Biochemist: The target is a nuclear transport factor 2 family protein from Emcibacter: MTIMTDKNLTETLVALEHRLLEAGATACAATFAELLHDDFVEIGKSGRRFVKSDFPEALSGPAPAVSLSDPELRPVTDTLALLLYTTTVTGRDGHIASQARRSSLWQLTDGRWQMIFHQGTPAGIT

The starting nanobody, numbered sequentially rather than by an antibody scheme, is: QVQLQESGGGLVQPGGSLRLSCTASESISSFDYLGWYRQISGKERELVARINTLDGRIDYSDSVKGRFTITRDNTKNTVYLQMNSLKRGDTAVYYCNAATFDPFRWINIWGQGTQVTVSS

Structure prediction before any mutation:
């Protein structure tokens, strides 16, 4: 049994999400190798499927500013947790470029949390 | 892998018109930005026109406002650039661009470019 409460686990996984966001912004391969499970799958906004070897993407310009808000933890088992949150991407002019609702599935394997699944859904004025 | 295919470039006289097309291999409604950039020889690539798909806002560079119009057709996965009243200074390679945030990477996709030459 872990000693972590749901609040502590939420904070832990949010910190790992921030590490992945920073790794994407800097094209840091070591962080993706550490935090993505070998079976990792992401379904992108376009419906395109990505796997672990697709990360990081080579940068094609300055990364946008990204914020994470409204995290909600959904424990599934002692070793599997769903994290829900919203991202807001802001362009260089300070204008909101996009918002998305996100789901990440985190798995505890050999004492460490790794992301095994991620999906983003566009959020907008509807 | 998403691909962008430009067409419609060519040689035109000053004051003439051209219409550029960019067809995507996947739905264009899933991107955050759709746009056209150009690279004038000896200069860096610069924005010409861009659609923000969240709110429909369109940005034009000052040099093309009133002369160029960007549009899209989601059913054909195509973005258009209507270029009117062309000037010699519009001579450039024009690139289609589609961009979106996937949460741990910035996806920024470019076409191969199409040459527009404005010459008398």

Where does it sit?

Structural biologist: CDR3 lies across the target's helices, strands and loops, with binder F104 against L20, L21, F32, F55, M115 and H118. CDR1 reaches target K45, A97 and S98, and CDR2 meets H95. All structures and binding outcomes here are computed, with no experiment behind them.

Biochemist: Is D102L, in CDR3, neutral for binding?

Structural biologist: No, it's predicted to be detrimental. The aspartate sits near the like-charged target E42, yet the leucine variant cannot be placed confidently, so no contacts explain the loss.

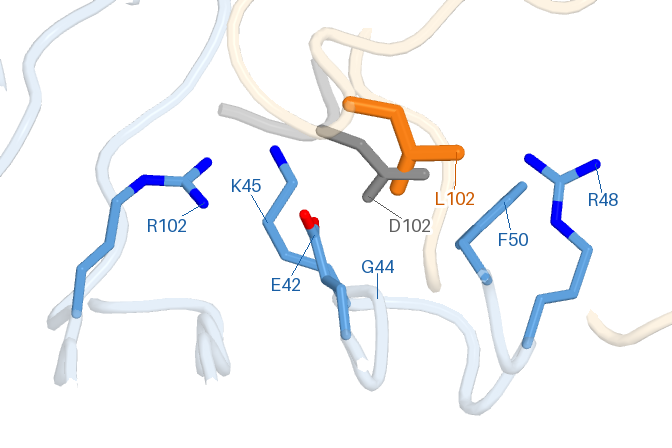
D102L beside target E42, K45 and F50, with the old side chain gray, the new one orange and target residues blue. Each close-up shows one of several predicted models, with close polar atoms joined by dashes; a bond that most other predictions lack is treated as absent in the text.

Biochemist: Rate D102R: helps, hurts, or neutral?

Structural biologist: It hurts, in the prediction. Arginine could in principle pair with target E42, but again no reliable pose emerges. The acid may matter despite its neighbor.

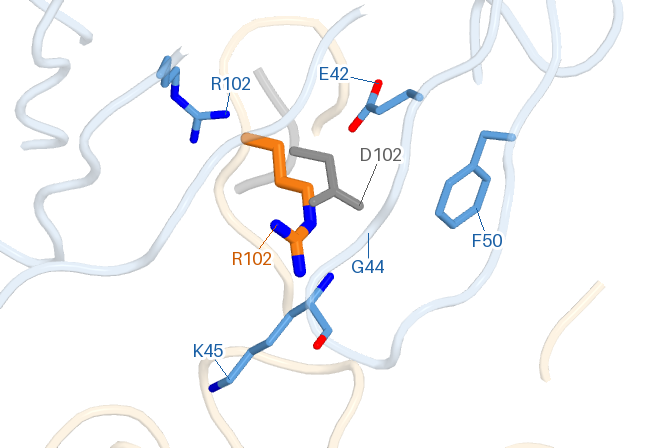
D102R near target E42, K45 and R102.

Biochemist: Is W106Y, also in CDR3, a downgrade?

Structural biologist: No, a predicted lateral move. Tryptophan rests on target P64. Tyrosine adds L59, A63 and a hydrogen bond to the P62 backbone, without evident benefit. The starting design remains the incumbent.

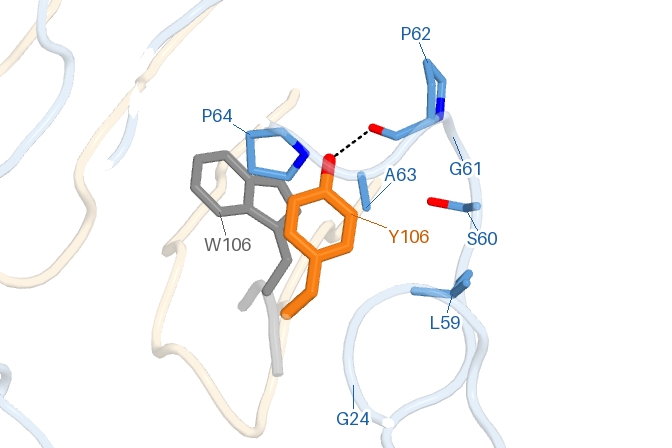
W106Y by target L59, P62, A63 and P64.

Biochemist: Is N52L, in CDR2, a neutral change?

Structural biologist: No, it's predicted to be beneficial, and becomes the incumbent. Asparagine only grazes target H95, I96 and A97, whereas leucine packs against H95. A nonpolar side chain probably covers this strand better. Binder D102 also gains target F50.

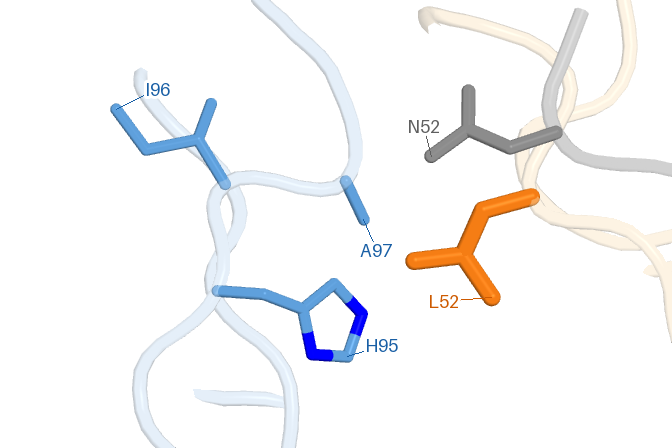
N52L with target H95, I96 and A97.

Biochemist: How would you rate neighboring T53I?

Structural biologist: It's expected to hurt. Neither residue makes lasting target contact, so the effect looks indirect. Binder D102 gains a salt bridge to target R102 but loses F50, while binder Y33 and P103 leave target A97 and E42, respectively.

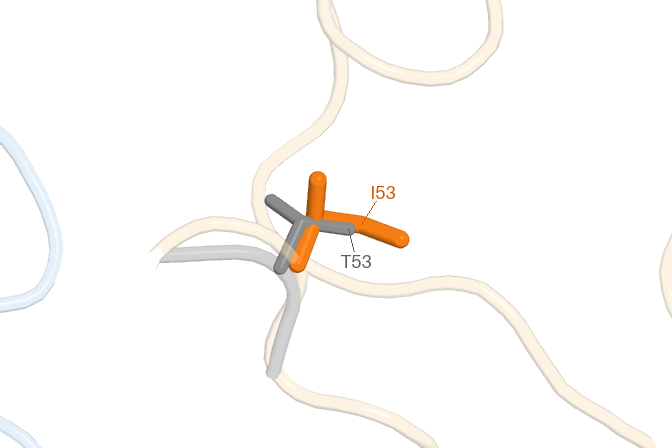
T53I with the old binder laid onto the new pose and no target residue close enough to draw.

Biochemist: Should R57H, in CDR2, count as a downgrade?

Structural biologist: No, a predicted upgrade, and we carry it forward. Histidine keeps arginine's packing and hydrogen bond with target H95 but gives up a salt bridge to D93. The shorter residue may let the loop settle: binder L52 gains target I96, and binder L54 bonds backbone to backbone with A97. Binder E26 also pairs with target R48.

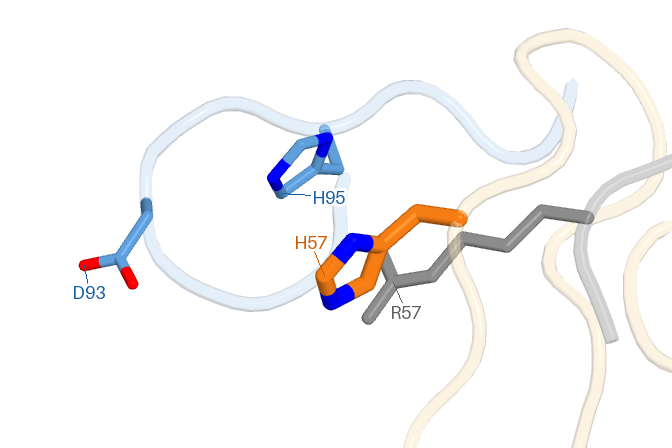
R57H near target D93 and H95.

Biochemist: Are S30T in CDR1, D55S and D102E neutral together?

Structural biologist: No, they're modelled as beneficial, and all three join the incumbent. Binder position 30 still just brushes target K45. Serine 55 keeps the hydrogen bonds to target I96 but loses H95. Glutamate 102 retains aspartate's packing on target G44 and F50 and its bonds to S46 and the K45 backbone, adding one to the S46 backbone. No single change can take the credit.

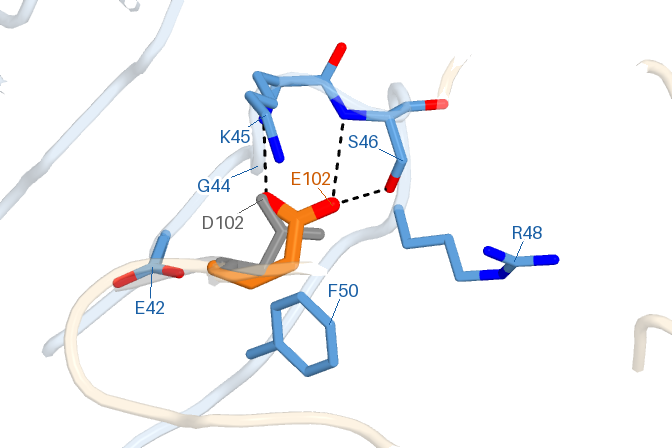
D102E among target E42, G44, K45, S46 and F50.

Biochemist: Does E102L help, hurt, or do neither?

Structural biologist: The prediction says it hurts. Leucine escapes the like charge of target E42 but keeps only F50, losing the hydrogen bonds to K45 and S46. That suggests the loop needs an acceptor for its backbone NH groups, which neither leucine nor arginine offers.

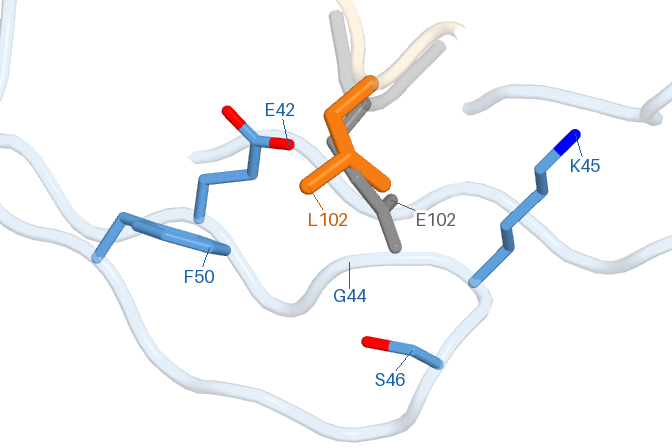
E102L beside target K45, S46 and F50.

Biochemist: Is R105P, in CDR3, a step down?

Structural biologist: No, essentially a lateral move in the model, so arginine stays. It lies on target F50 and F55 and forms a salt bridge with E57. Proline keeps F55 and reaches L20, L21 and F32 instead. Hydrophobic packing may offset the lost ion pair.

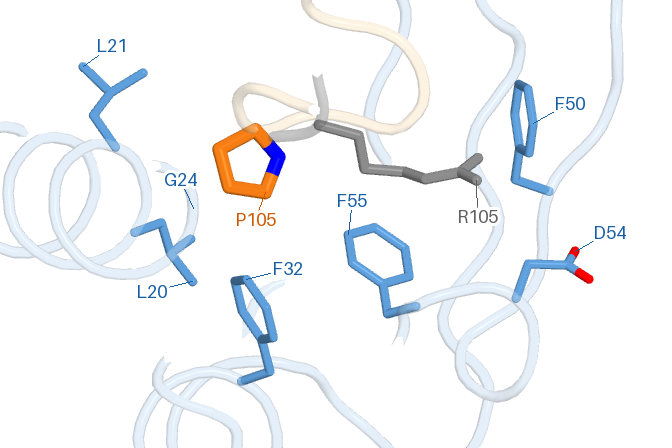
R105P with target L20, L21, F32, F50 and F55.

Biochemist: Is Y33F, in CDR1, neutral?

Structural biologist: No, it's predicted to be beneficial, and becomes the incumbent. Removing the hydroxyl costs a hydrogen bond to the target T90 backbone, but the ring keeps P64, V89 and A97 and adds G91. This nonpolar patch seems to prefer a bare ring. Binder Y37 and N108 also gain contacts around target P62.

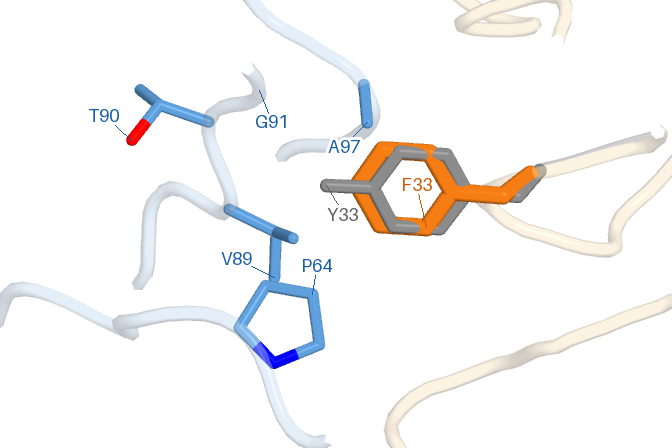
Y33F against target P64, V89, T90, G91 and A97.

Biochemist: What's the rating for W106L?

Structural biologist: Neutral, as computed, and not kept. Tryptophan by now covers target A63, P64, V66 and V89 and bonds to the P64 backbone. Leucine only packs on P64. New contacts elsewhere, such as binder I107 on target F50, may compensate.

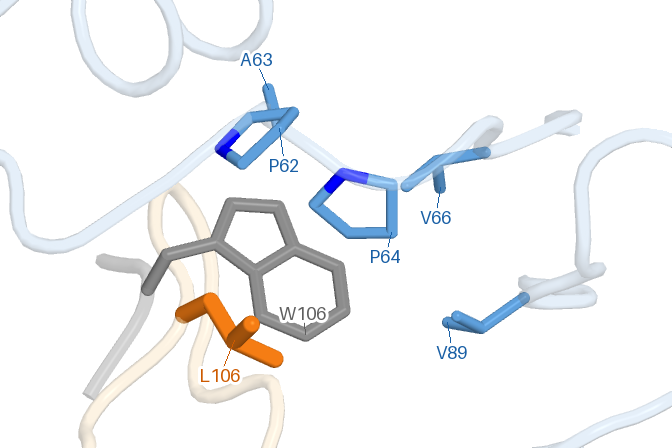
W106L near target A63, P64, V66 and V89.

Biochemist: Would F101I, in CDR3, be a downgrade?

Structural biologist: No, it's predicted to be about level, and the incumbent stands. Phenylalanine touches target L21 and V66. Isoleucine touches P64, V66 and V89, and its backbone bonds to target K45 and R102. Either hydrophobic shape apparently serves.

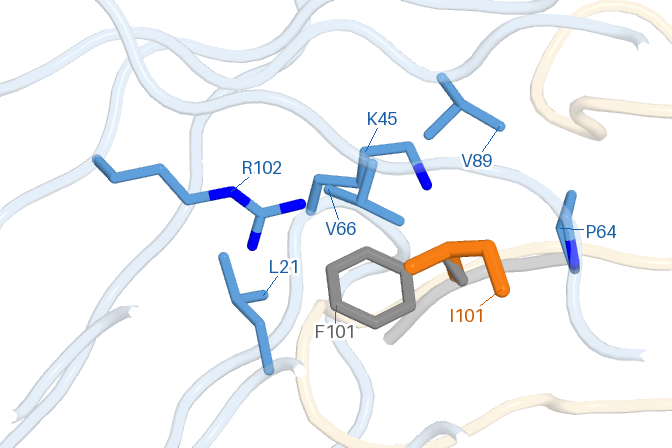
F101I with target L21, P64, V66 and V89.

Biochemist: Is the combination of L52Q, D59Y and R105Y neutral?

Structural biologist: No, it's predicted to be severely detrimental. Glutamine 52 trades packing on target G91, H95 and I96 for hydrogen bonds to D93 and the G91 backbone. Tyrosine 59 loses aspartate's packing and hydrogen bond with target R92. Tyrosine 105 keeps target F50 and adds P56, but loses F55 and the E57 salt bridge. Any of these could contribute, and none is carried forward.

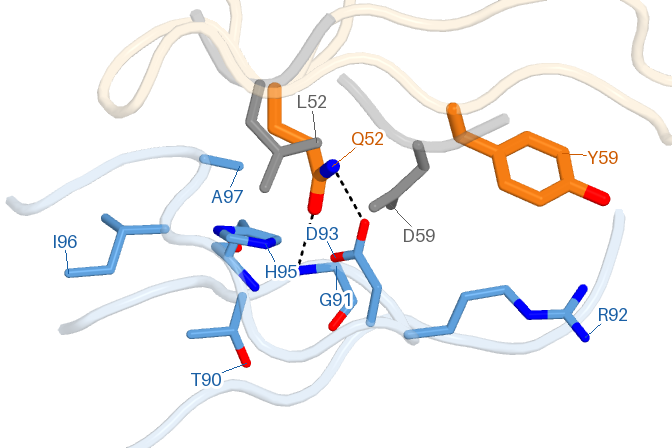
L52Q and D59Y near target G91, R92, D93, H95 and I96.

Biochemist: Rate W106F.

Structural biologist: Neutral in the prediction, so tryptophan stays. Phenylalanine covers the same target A63, P64, V66 and V89 without the hydrogen bond to P64, suggesting that bond is dispensable.

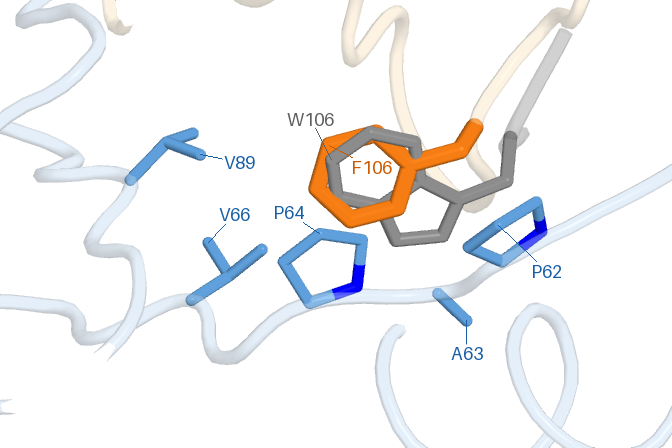
W106F over target A63, P64, V66 and V89.

Biochemist: Is P103A, in CDR3, a downgrade from the incumbent?

Structural biologist: No, another predicted lateral move, and not adopted. Proline packs against target R102 and H118. Alanine meets F50 and F55 instead, and its backbone, which now has an NH, bonds to target E42. The exchange appears even.

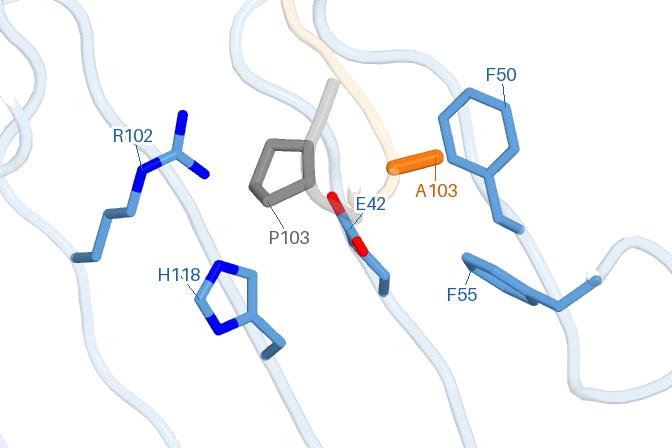
P103A among target E42, F50, F55, R102 and H118.

Biochemist: Which design comes out best?

Structural biologist: The one carrying S30T, Y33F, N52L, D55S, R57H and D102E. It has a confidently modelled interface and is predicted to be far better than the start: QVQLQESGGGLVQPGGSLRLSCTASESISTFDFLGWYRQISGKERELVARILTLSGHIDYSDSVKGRFTITRDNTKNTVYLQMNSLKRGDTAVYYCNAATFEPFRWINIWGQGTQVTVSS

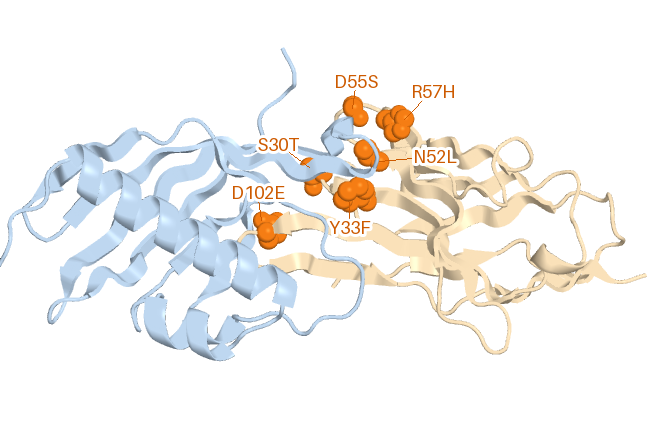
The final complex, target pale blue and binder pale orange, with side chains that differ from the start as orange spheres.

Biochemist: So what does this target want from a binder?

Structural biologist: The predictions favor nonpolar packing beside well-placed hydrogen bonds. They prefer phenylalanine at binder 33, over target P64, V89 and A97, and leucine at 52 with histidine at 57, against target H95. Binder 102 should be acidic, able to bond to the K45–S46 loop despite nearby E42.

Binder F104 sits against target L20, L21, F32 and M115, L54 and S55 pair with the target's I96–A97 backbone, and E26 and D32 form salt bridges with R48 and K45, though none of these is varied alone. Binder 101 and 106 accept other bulky, largely hydrophobic residues, while 103 tolerates alanine and 105 proline.

The predictions argue against leucine or arginine at binder 102, isoleucine at 53, and L52Q, D59Y and R105Y together.